Side-chain swaps in a nanobody against tRNA(adenine(34)) deaminase

The target, tRNA(adenine(34)) deaminase: MWSESDLQHLRRAIELAEEALKSGDEPFGSVLVSAEGKVLAEDRNRIVATGDNTRHPEFELARWAAENLTPEQRREATVYTSGEHCPMCAAAHAWVGLGRIVYASSSRQLSRWLREMGLSQPPVSTLSIREIAPGVPVEGPVPELVDQVHALHRRRHQTNQ

The starting nanobody, numbered sequentially along its chain: EVQLVESGGGLVQPGGSLTLSCAASGFTFSDYVMAWYRQAPGKKRELVAGIFSGGQANYMDSVKGRFTISRDNAKNSVYLQMNSLRAEDTAVYYCARGRRGFLGSEKGTHWGQGTLVTVSS

Predicted complex (target, then binder):
């Protein structure tokens, strides 16, 4: 069961996803929180802004954690994210030894939404975090928040005729 | 270019108060985590406090309850209110802009020139 603090951090991740959308990027956001509940880092998708398709917030959090946190701090931290880690991000999370993941919407949900909108799938398989990094504690999707995330993806891909 | 200009340092007696200010320019201020670091002579630079774009603040343990970091995104400014000052708070204080969204020392951090705070009887 998710605590109120878990939901507050997930809502922040969704706010970051909306900031990415407003800046012309894909609507993804993530927050890194310490064992003590302190926010250590936040990020949002920047692939359009940087021209670098690897600039996913979950990936940036993993890289930062590897450089700035001890192994124990990483193991005890939680990543909150608007969308489930893709295979690249899940692998990075596991390799750096980060702990619990909580996601609002799943990769399978995103794949379905893209098909419903007639859009191409990502260039990677729709594997779950559990398949890629089975030792990582994972929670999600969060039903109360899925519609909000879905709306952001719909807004991102609205077509101008 | 990124510019961070600190002010407000000075000499103060133990138990006193001081407010540091940092004026920022050259970047979209509201997008970044802003921080104050300090460096005492012969010591490593250490994170004192940080504030995320949404207003959440983190503090090092020794200043928690005595110092308050705040930001005014309309004025592109970050502040450090320092109360109940102690001799061990004597240091050069630096305003810092880290990597977007990240709090802590790493490559890519931009620093101000620093402002000296001396706490002495």
């Amino acid at each position: 069961m998710w605590s109120e603090s878990d939901l507050q951090h997930l809502r922040r991740a969704i706010e970051l996803a909306e900031e990415a959308l407003k800046s012309g990027d894909e609507p993804f956001g993530s927050v890194l929180v310490s064992a003590e509940g302190k926010v250590l880092a936040e990020d949002r998708n920047r692939i359009v802004a940087t021209g670098d398709n690897t600039r996913h917030p979950e990936f940036e959090l993993a890289r930062w954690a590897a450089e700035n946190l001890t192994p124990e701090q990483r193991r005890e931290a939680t990543v909150y994210t608007s969308g489930e880690h893709c295979p690249m991000c899940a692998a990075a999370h596991a390799w750096v030894g980060l702990g619990r993941i909580v996601y609002a919407s799943s990769s399978r949900q995103l794949s379905r939404w893209l098909r419903e909108m007639g859009l191409s799938q990502p260039p990677v398989s729709t594997l779950s975090i559990r398949e890629i990094a089975p030792g990582v504690p994972v929670e999600g999707p969060v039903p109360e928040l899925v519609d909000q995330v879905h709306a952001l993806h719909r807004r991102r891909h609205q077509t101008n005729q | 270019e990124v510019q961070l200009v600190e002010s407000g340092g000075g000499l103060v007696q133990p138990g006193g108060s001081l407010t540091l200010s940092c004026a920022a320019s050259g970047f979209t201020f509201s997008d970044y985590v802003m921080a104050w670091y300090r460096q005492a002579p012969g010591k490593k630079r250490e994170l004192v406090a940080g504030i995320f774009s949404g207003g959440q603040a983190n503090y090092m343990d020794s200043v928690k309850g005595r110092f308050t970091i705040s930001r005014d995104n309309a004025k592109n400014s970050v502040y450090l209110q320092m109360n109940s000052l102690r001799a061990e708070d004597t240091a050069v204080y630096y305003c810092a802009r880290g990597r977007r969204g990240f709090l802590g020392s790493e490559k890519g951090t931009h620093w101000g020139q620093g402002t000296l705070v001396t706490v002495s009887s």

All structures and binding effects here are computed, not measured.

1. Is the F102Y mutant predicted to hold the target more tightly? Yes. In CDR3, F102 rests against target A41, D43, E60, L61 and W64. Tyrosine keeps that packing and adds hydrogen bonds to D43 and the L61 backbone, so its hydroxyl probably explains the gain. This becomes the template for further swaps.

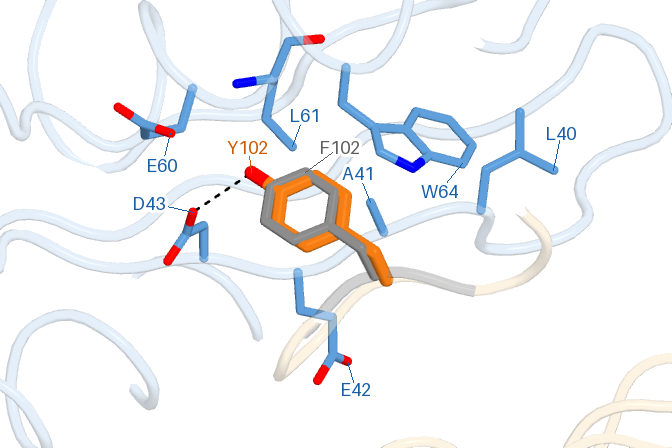
F102Y near target D43, L61 and W64, with the old side chain gray, the new one orange and target residues blue. Each close-up shows one of several predicted models, with close polar atoms joined by dashes; only those that persist from model to model count as bonds in the text.

2. Is the predicted effect of F52Y+R99Y on affinity positive, negative or null? Strongly negative. F52 in CDR2 lies across target V39 to E42, and R99 in CDR3 forms a salt bridge with target E60. The mutant has no reliable pose, and neither swap can be singled out.

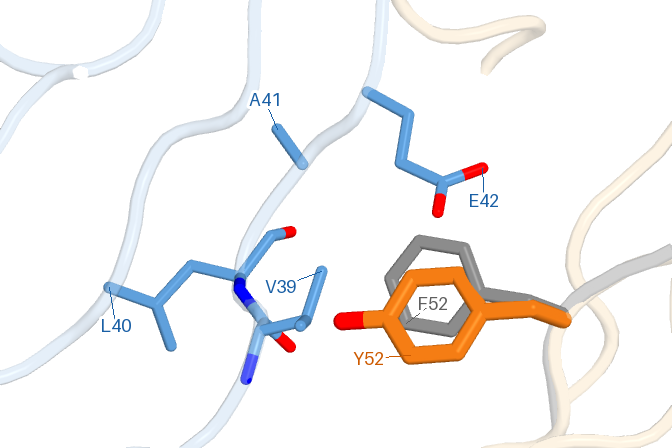
F52Y laid onto the earlier pose, beside target V39 to E42.

3. R100G: good or bad for binding? Bad; predicted binding drops sharply. Removing this CDR3 arginine might relieve repulsion from target R46, yet no convincing complex emerges. The contacts do not explain this, though glycine may make the loop too flexible.

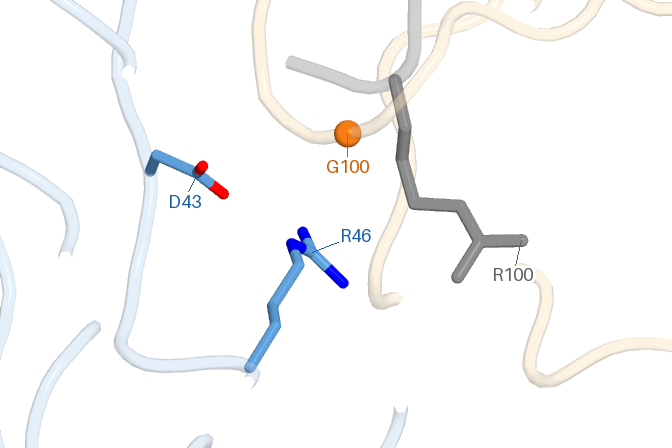
R100G with target D43 and R46.

4. Does E106K tighten the modelled grip? Seemingly yes. E106 in CDR3 has no lasting contact, whereas K106 leans on target N68 and hydrogen-bonds to it through the backbone. Binder S105 also gains a hydrogen bond to target W64. Lysine may suit the nearby acidic target E67 better. This is the new template.

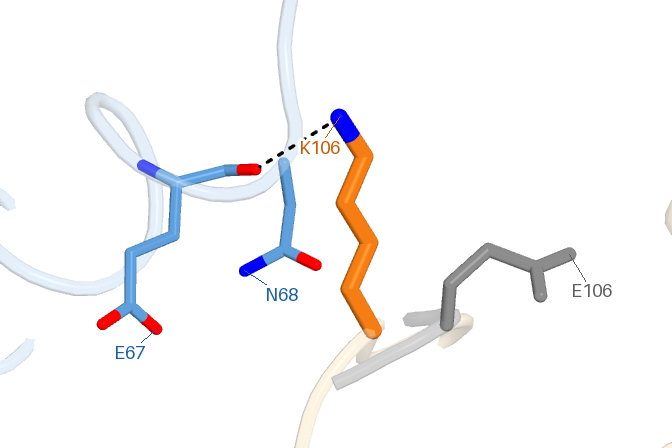
E106K with target E67 and N68.

5. What is the computed effect of R100G+Y102F+G104Y+S105D on affinity? About null. Position 102 loses its hydrogen bonds, Y104 only grazes the target, and D105 packs against target W64 instead of hydrogen-bonding. Binder S53 gains a hydrogen bond to target R12. Since R100G alone is costly, something here may compensate. The template stays.

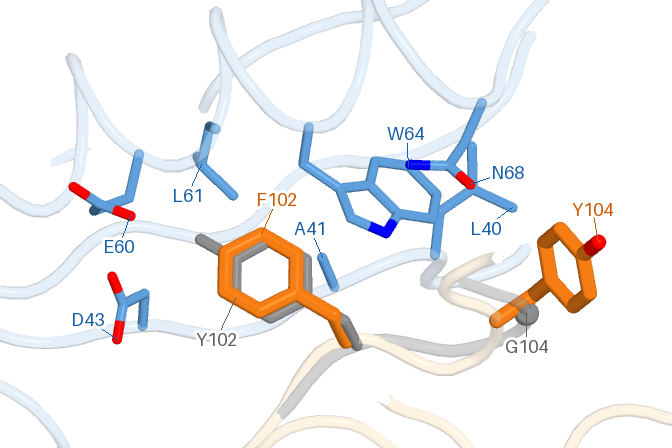
Y102F and G104Y with target L40, D43, W64 and N68.

6. Is L103S good or bad for binding? Bad, with a steep predicted fall. L103 in CDR3 pairs backbone to backbone with target L40, and the mutant cannot be placed reliably. Serine could make the same bond, so leucine's bulk may hold the loop in shape.

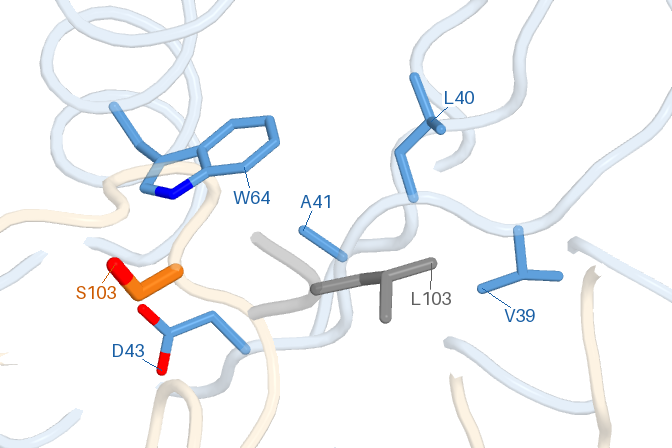
L103S laid onto the earlier pose, near target L40 and W64.

7. Does the F52N mutant hold on more tightly? Seemingly not; its predicted grip loosens greatly, leaving the pose uncertain. Small, polar asparagine probably cannot cover target V39 to E42 as the phenyl ring does.

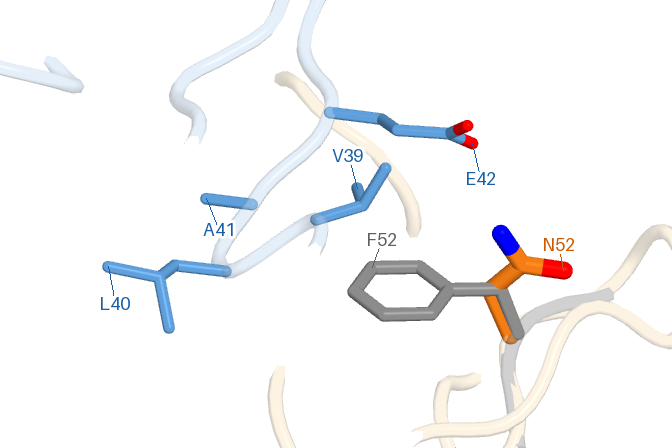
F52N overlaid on the earlier pose, with target V39 to E42.

8. Is the expected effect of F52H positive, negative or null? Strongly negative, with no dependable pose. Histidine offers target V39 to E42 a ring, but a smaller, more polar one, suggesting that this patch prefers a broad nonpolar face.

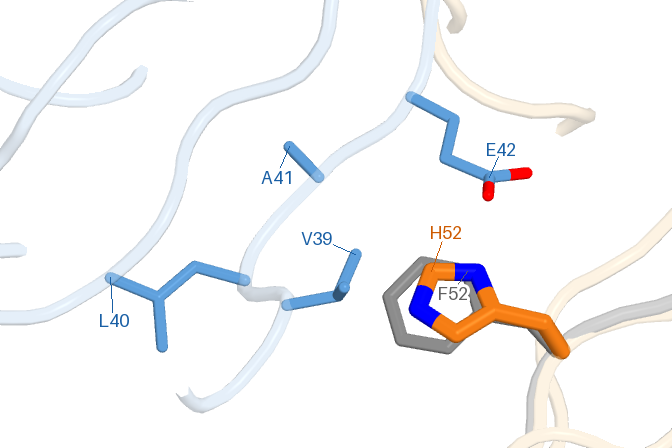
F52H in the earlier pose, with target V39 to E42.

9. R100G+Y102K+L103I+S105F: good or bad for binding? Bad; computed binding plunges and no pose is convincing. The swaps remove the ring beside target L61 and the hydroxyl bonded to target W64, but R100G or L103I could also be responsible.

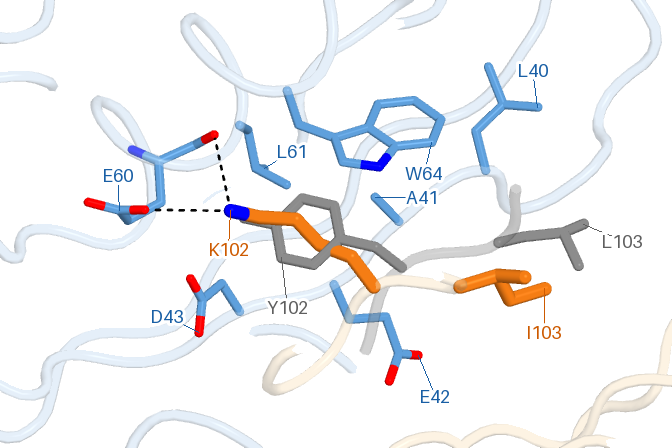
Y102K and L103I with target L40, D43, L61 and W64.

10. Does Y59F strengthen the hold? Seemingly not; the predicted grip stays similar. Y59 in CDR2 brushes target K38, and F59 makes a backbone hydrogen bond to it without evident benefit. The hydroxyl looks dispensable, but the template keeps tyrosine.

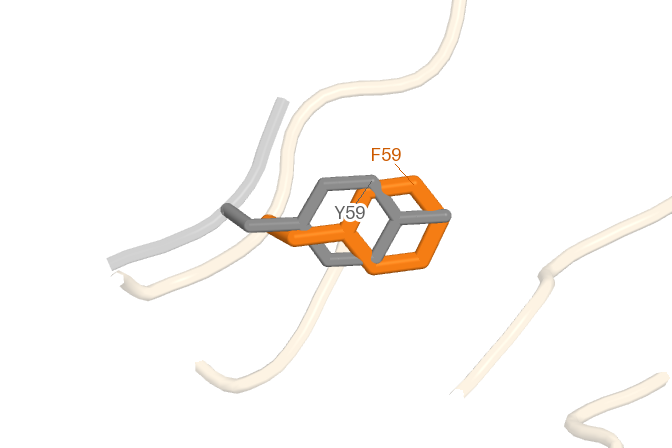
Y59F, with no target residue close enough to draw.

11. Is the effect of R100E on affinity positive, negative or null? Strongly negative, by prediction. Glutamate turns the like-charge pairing with target R46 into a salt bridge, but binder S105 loses its hydrogen bond to target W64. The swap may disturb the loop more than the new attraction repays.

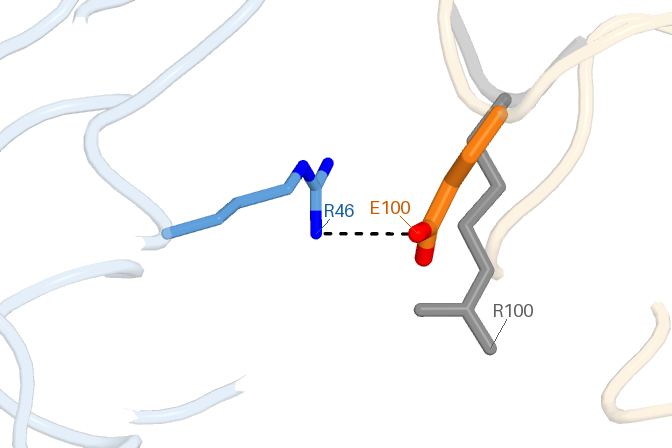
R100E with target R46.

12. Is Y102F good or bad for binding? Bad; modelled binding falls sharply. The ring keeps its packing partners but loses the hydrogen bonds to target D43 and L61. This reversal isolates the hydroxyl and supports its value in this template.

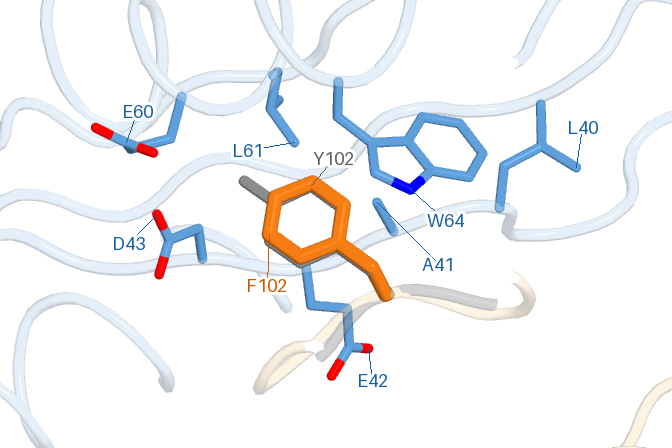
Y102F with target D43, E60, L61 and W64.

13. Does the R99E mutant grip more tightly? Seemingly not; its predicted hold loosens. The salt bridge to target E60 disappears, as expected for two acids, and E99 only skims target W64. Binder S105 also loses its bond to W64, and binder K106 its packing against target N68.

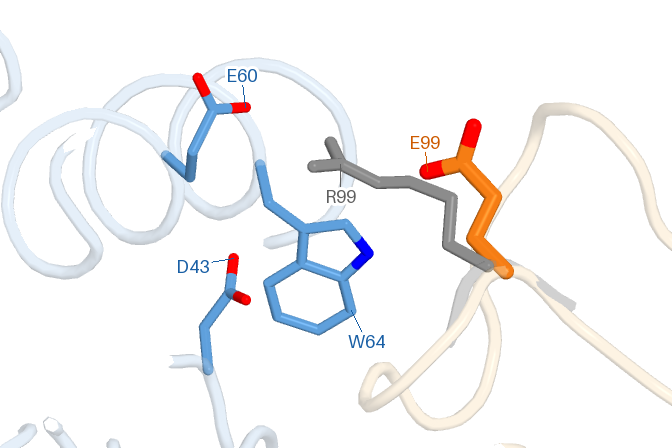
R99E with target D43, E60 and W64.

14. What effect is N58H+R99E+G101S+G104S predicted to have? A strongly negative one, with no trustworthy pose. In the template, N58 in CDR2 hydrogen-bonds to the backbone of target V39, and G101 in CDR3 to that of target E42. Disturbing either could add to the cost of R99E.

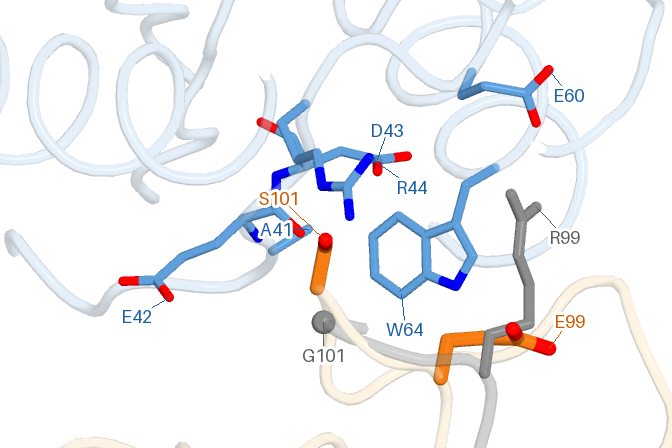
G101S and R99E laid onto the earlier pose, near target E42 and E60.

15. G101V: good or bad for binding? Bad; expected binding drops steeply and the placement is uncertain. G101 pairs its backbone with that of target E42. Branched valine may crowd this strand or resist a bend that glycine allows.

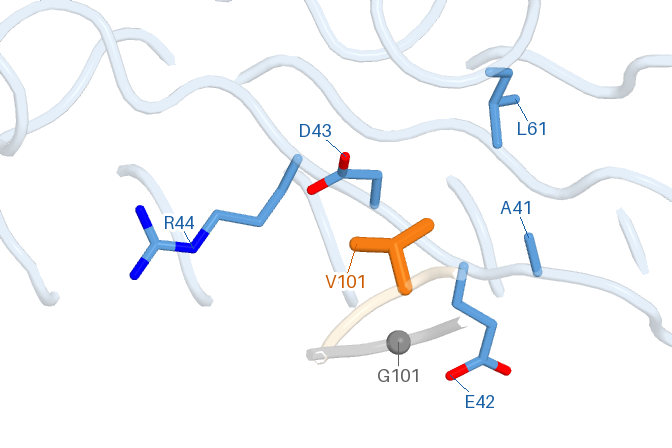
G101V overlaid on the earlier pose, near target A41 to R44.

16. Does Q56I+T109I hold the target more tightly? Yes, by prediction. In CDR2, I56 sits against target V39 as glutamine does, while position 109 in CDR3 makes no lasting contact either way. A better hydrophobic match to valine is plausible, though neither swap is tested alone. Both enter the template.

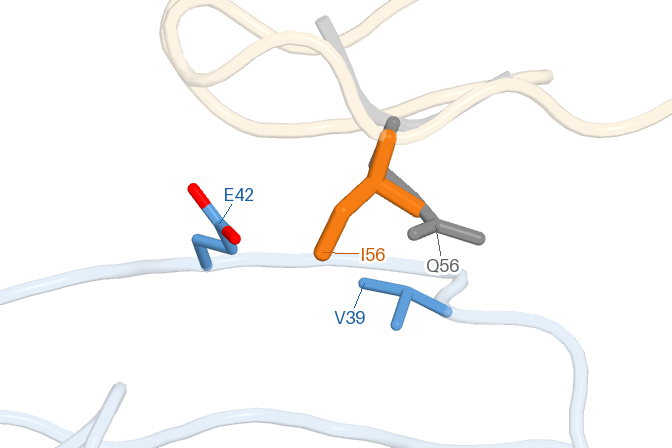
Q56I with target V39 and E42.

17. Is the computed effect of Y32H+R99P+R100G+G104Y positive, negative or null? Positive. Y104 settles against target L40 and W64, where glycine offers little contact. Losing the arginines removes like charges near target R55 and R46, but also the salt bridge to target E60. Binder S53 gains a hydrogen bond to target R12, binder D61 loses a salt bridge to target K38, and H32 in CDR1 has no steady partner. Added packing and a proline-stiffened loop may help, but the credit cannot be divided. All four swaps carry forward.

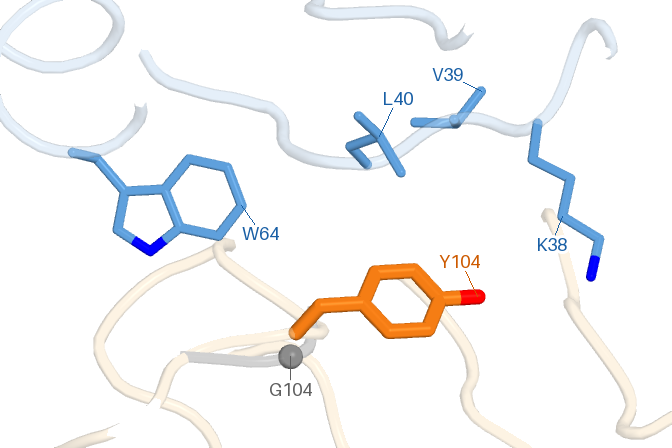
G104Y with target K38, V39, L40 and W64.

18. G54D+Y59V+Y104F+S105F: good or bad for binding? Bad; predicted binding falls far, with no reliable pose. The CDR2 swaps alter slight contacts with target R12 and K38, while the CDR3 swaps change two partners of target W64. Losing the S105 hydroxyl is one possible cause among several.

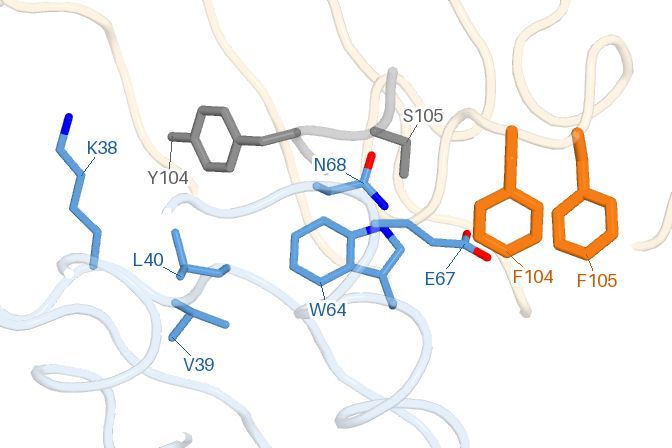
Y104F and S105F laid onto the earlier pose, near target L40, W64 and N68.

The best design is mutant 17, carrying Y32H+Q56I+R99P+R100G+F102Y+G104Y+E106K+T109I. It is predicted to bind far better than the start, with a confidently modelled interface.

Its sequence: EVQLVESGGGLVQPGGSLTLSCAASGFTFSDHVMAWYRQAPGKKRELVAGIFSGGIANYMDSVKGRFTISRDNAKNSVYLQMNSLRAEDTAVYYCARGPGGYLYSKKGIHWGQGTLVTVSS

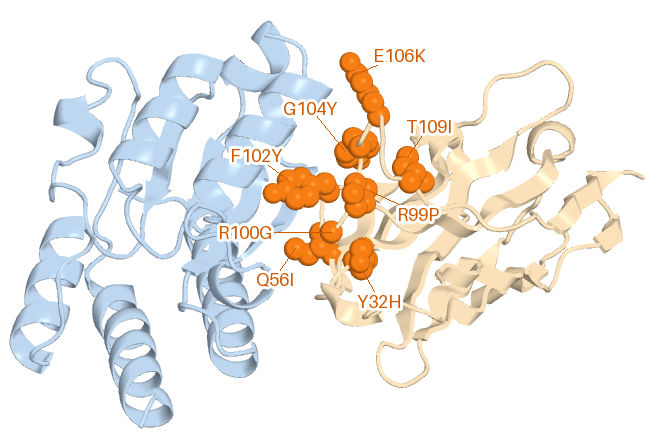
The final complex, with the target pale blue, the binder pale orange and side chains that differ from the start as orange spheres.

The predictions favor a binder that engages both the target stretch from V39 to D43 and the helix from E60 to N68. Along the first, they favor glycine at binder position 101 and leucine at 103 for backbone pairing, phenylalanine at 52 as a nonpolar cover, and possibly isoleucine at 56. Binder Y102 spans both surfaces, with its ring packed and a hydrogen bond to target D43.

On the helix side, the favored design sets aromatic Y104 and small, polar S105 against target W64, and K106 against target N68. Binder D31, S53 and N58 add polar links to target R44, R12 and V39, respectively, though none is tested alone.

The predictions argue against smaller polar residues at 52, valine at 101, serine at 103 and glutamate at 99 or 100, even where a salt bridge forms. R100G is tolerated only in combinations that include G104Y, so CDR3 swaps are best judged together with their neighbors.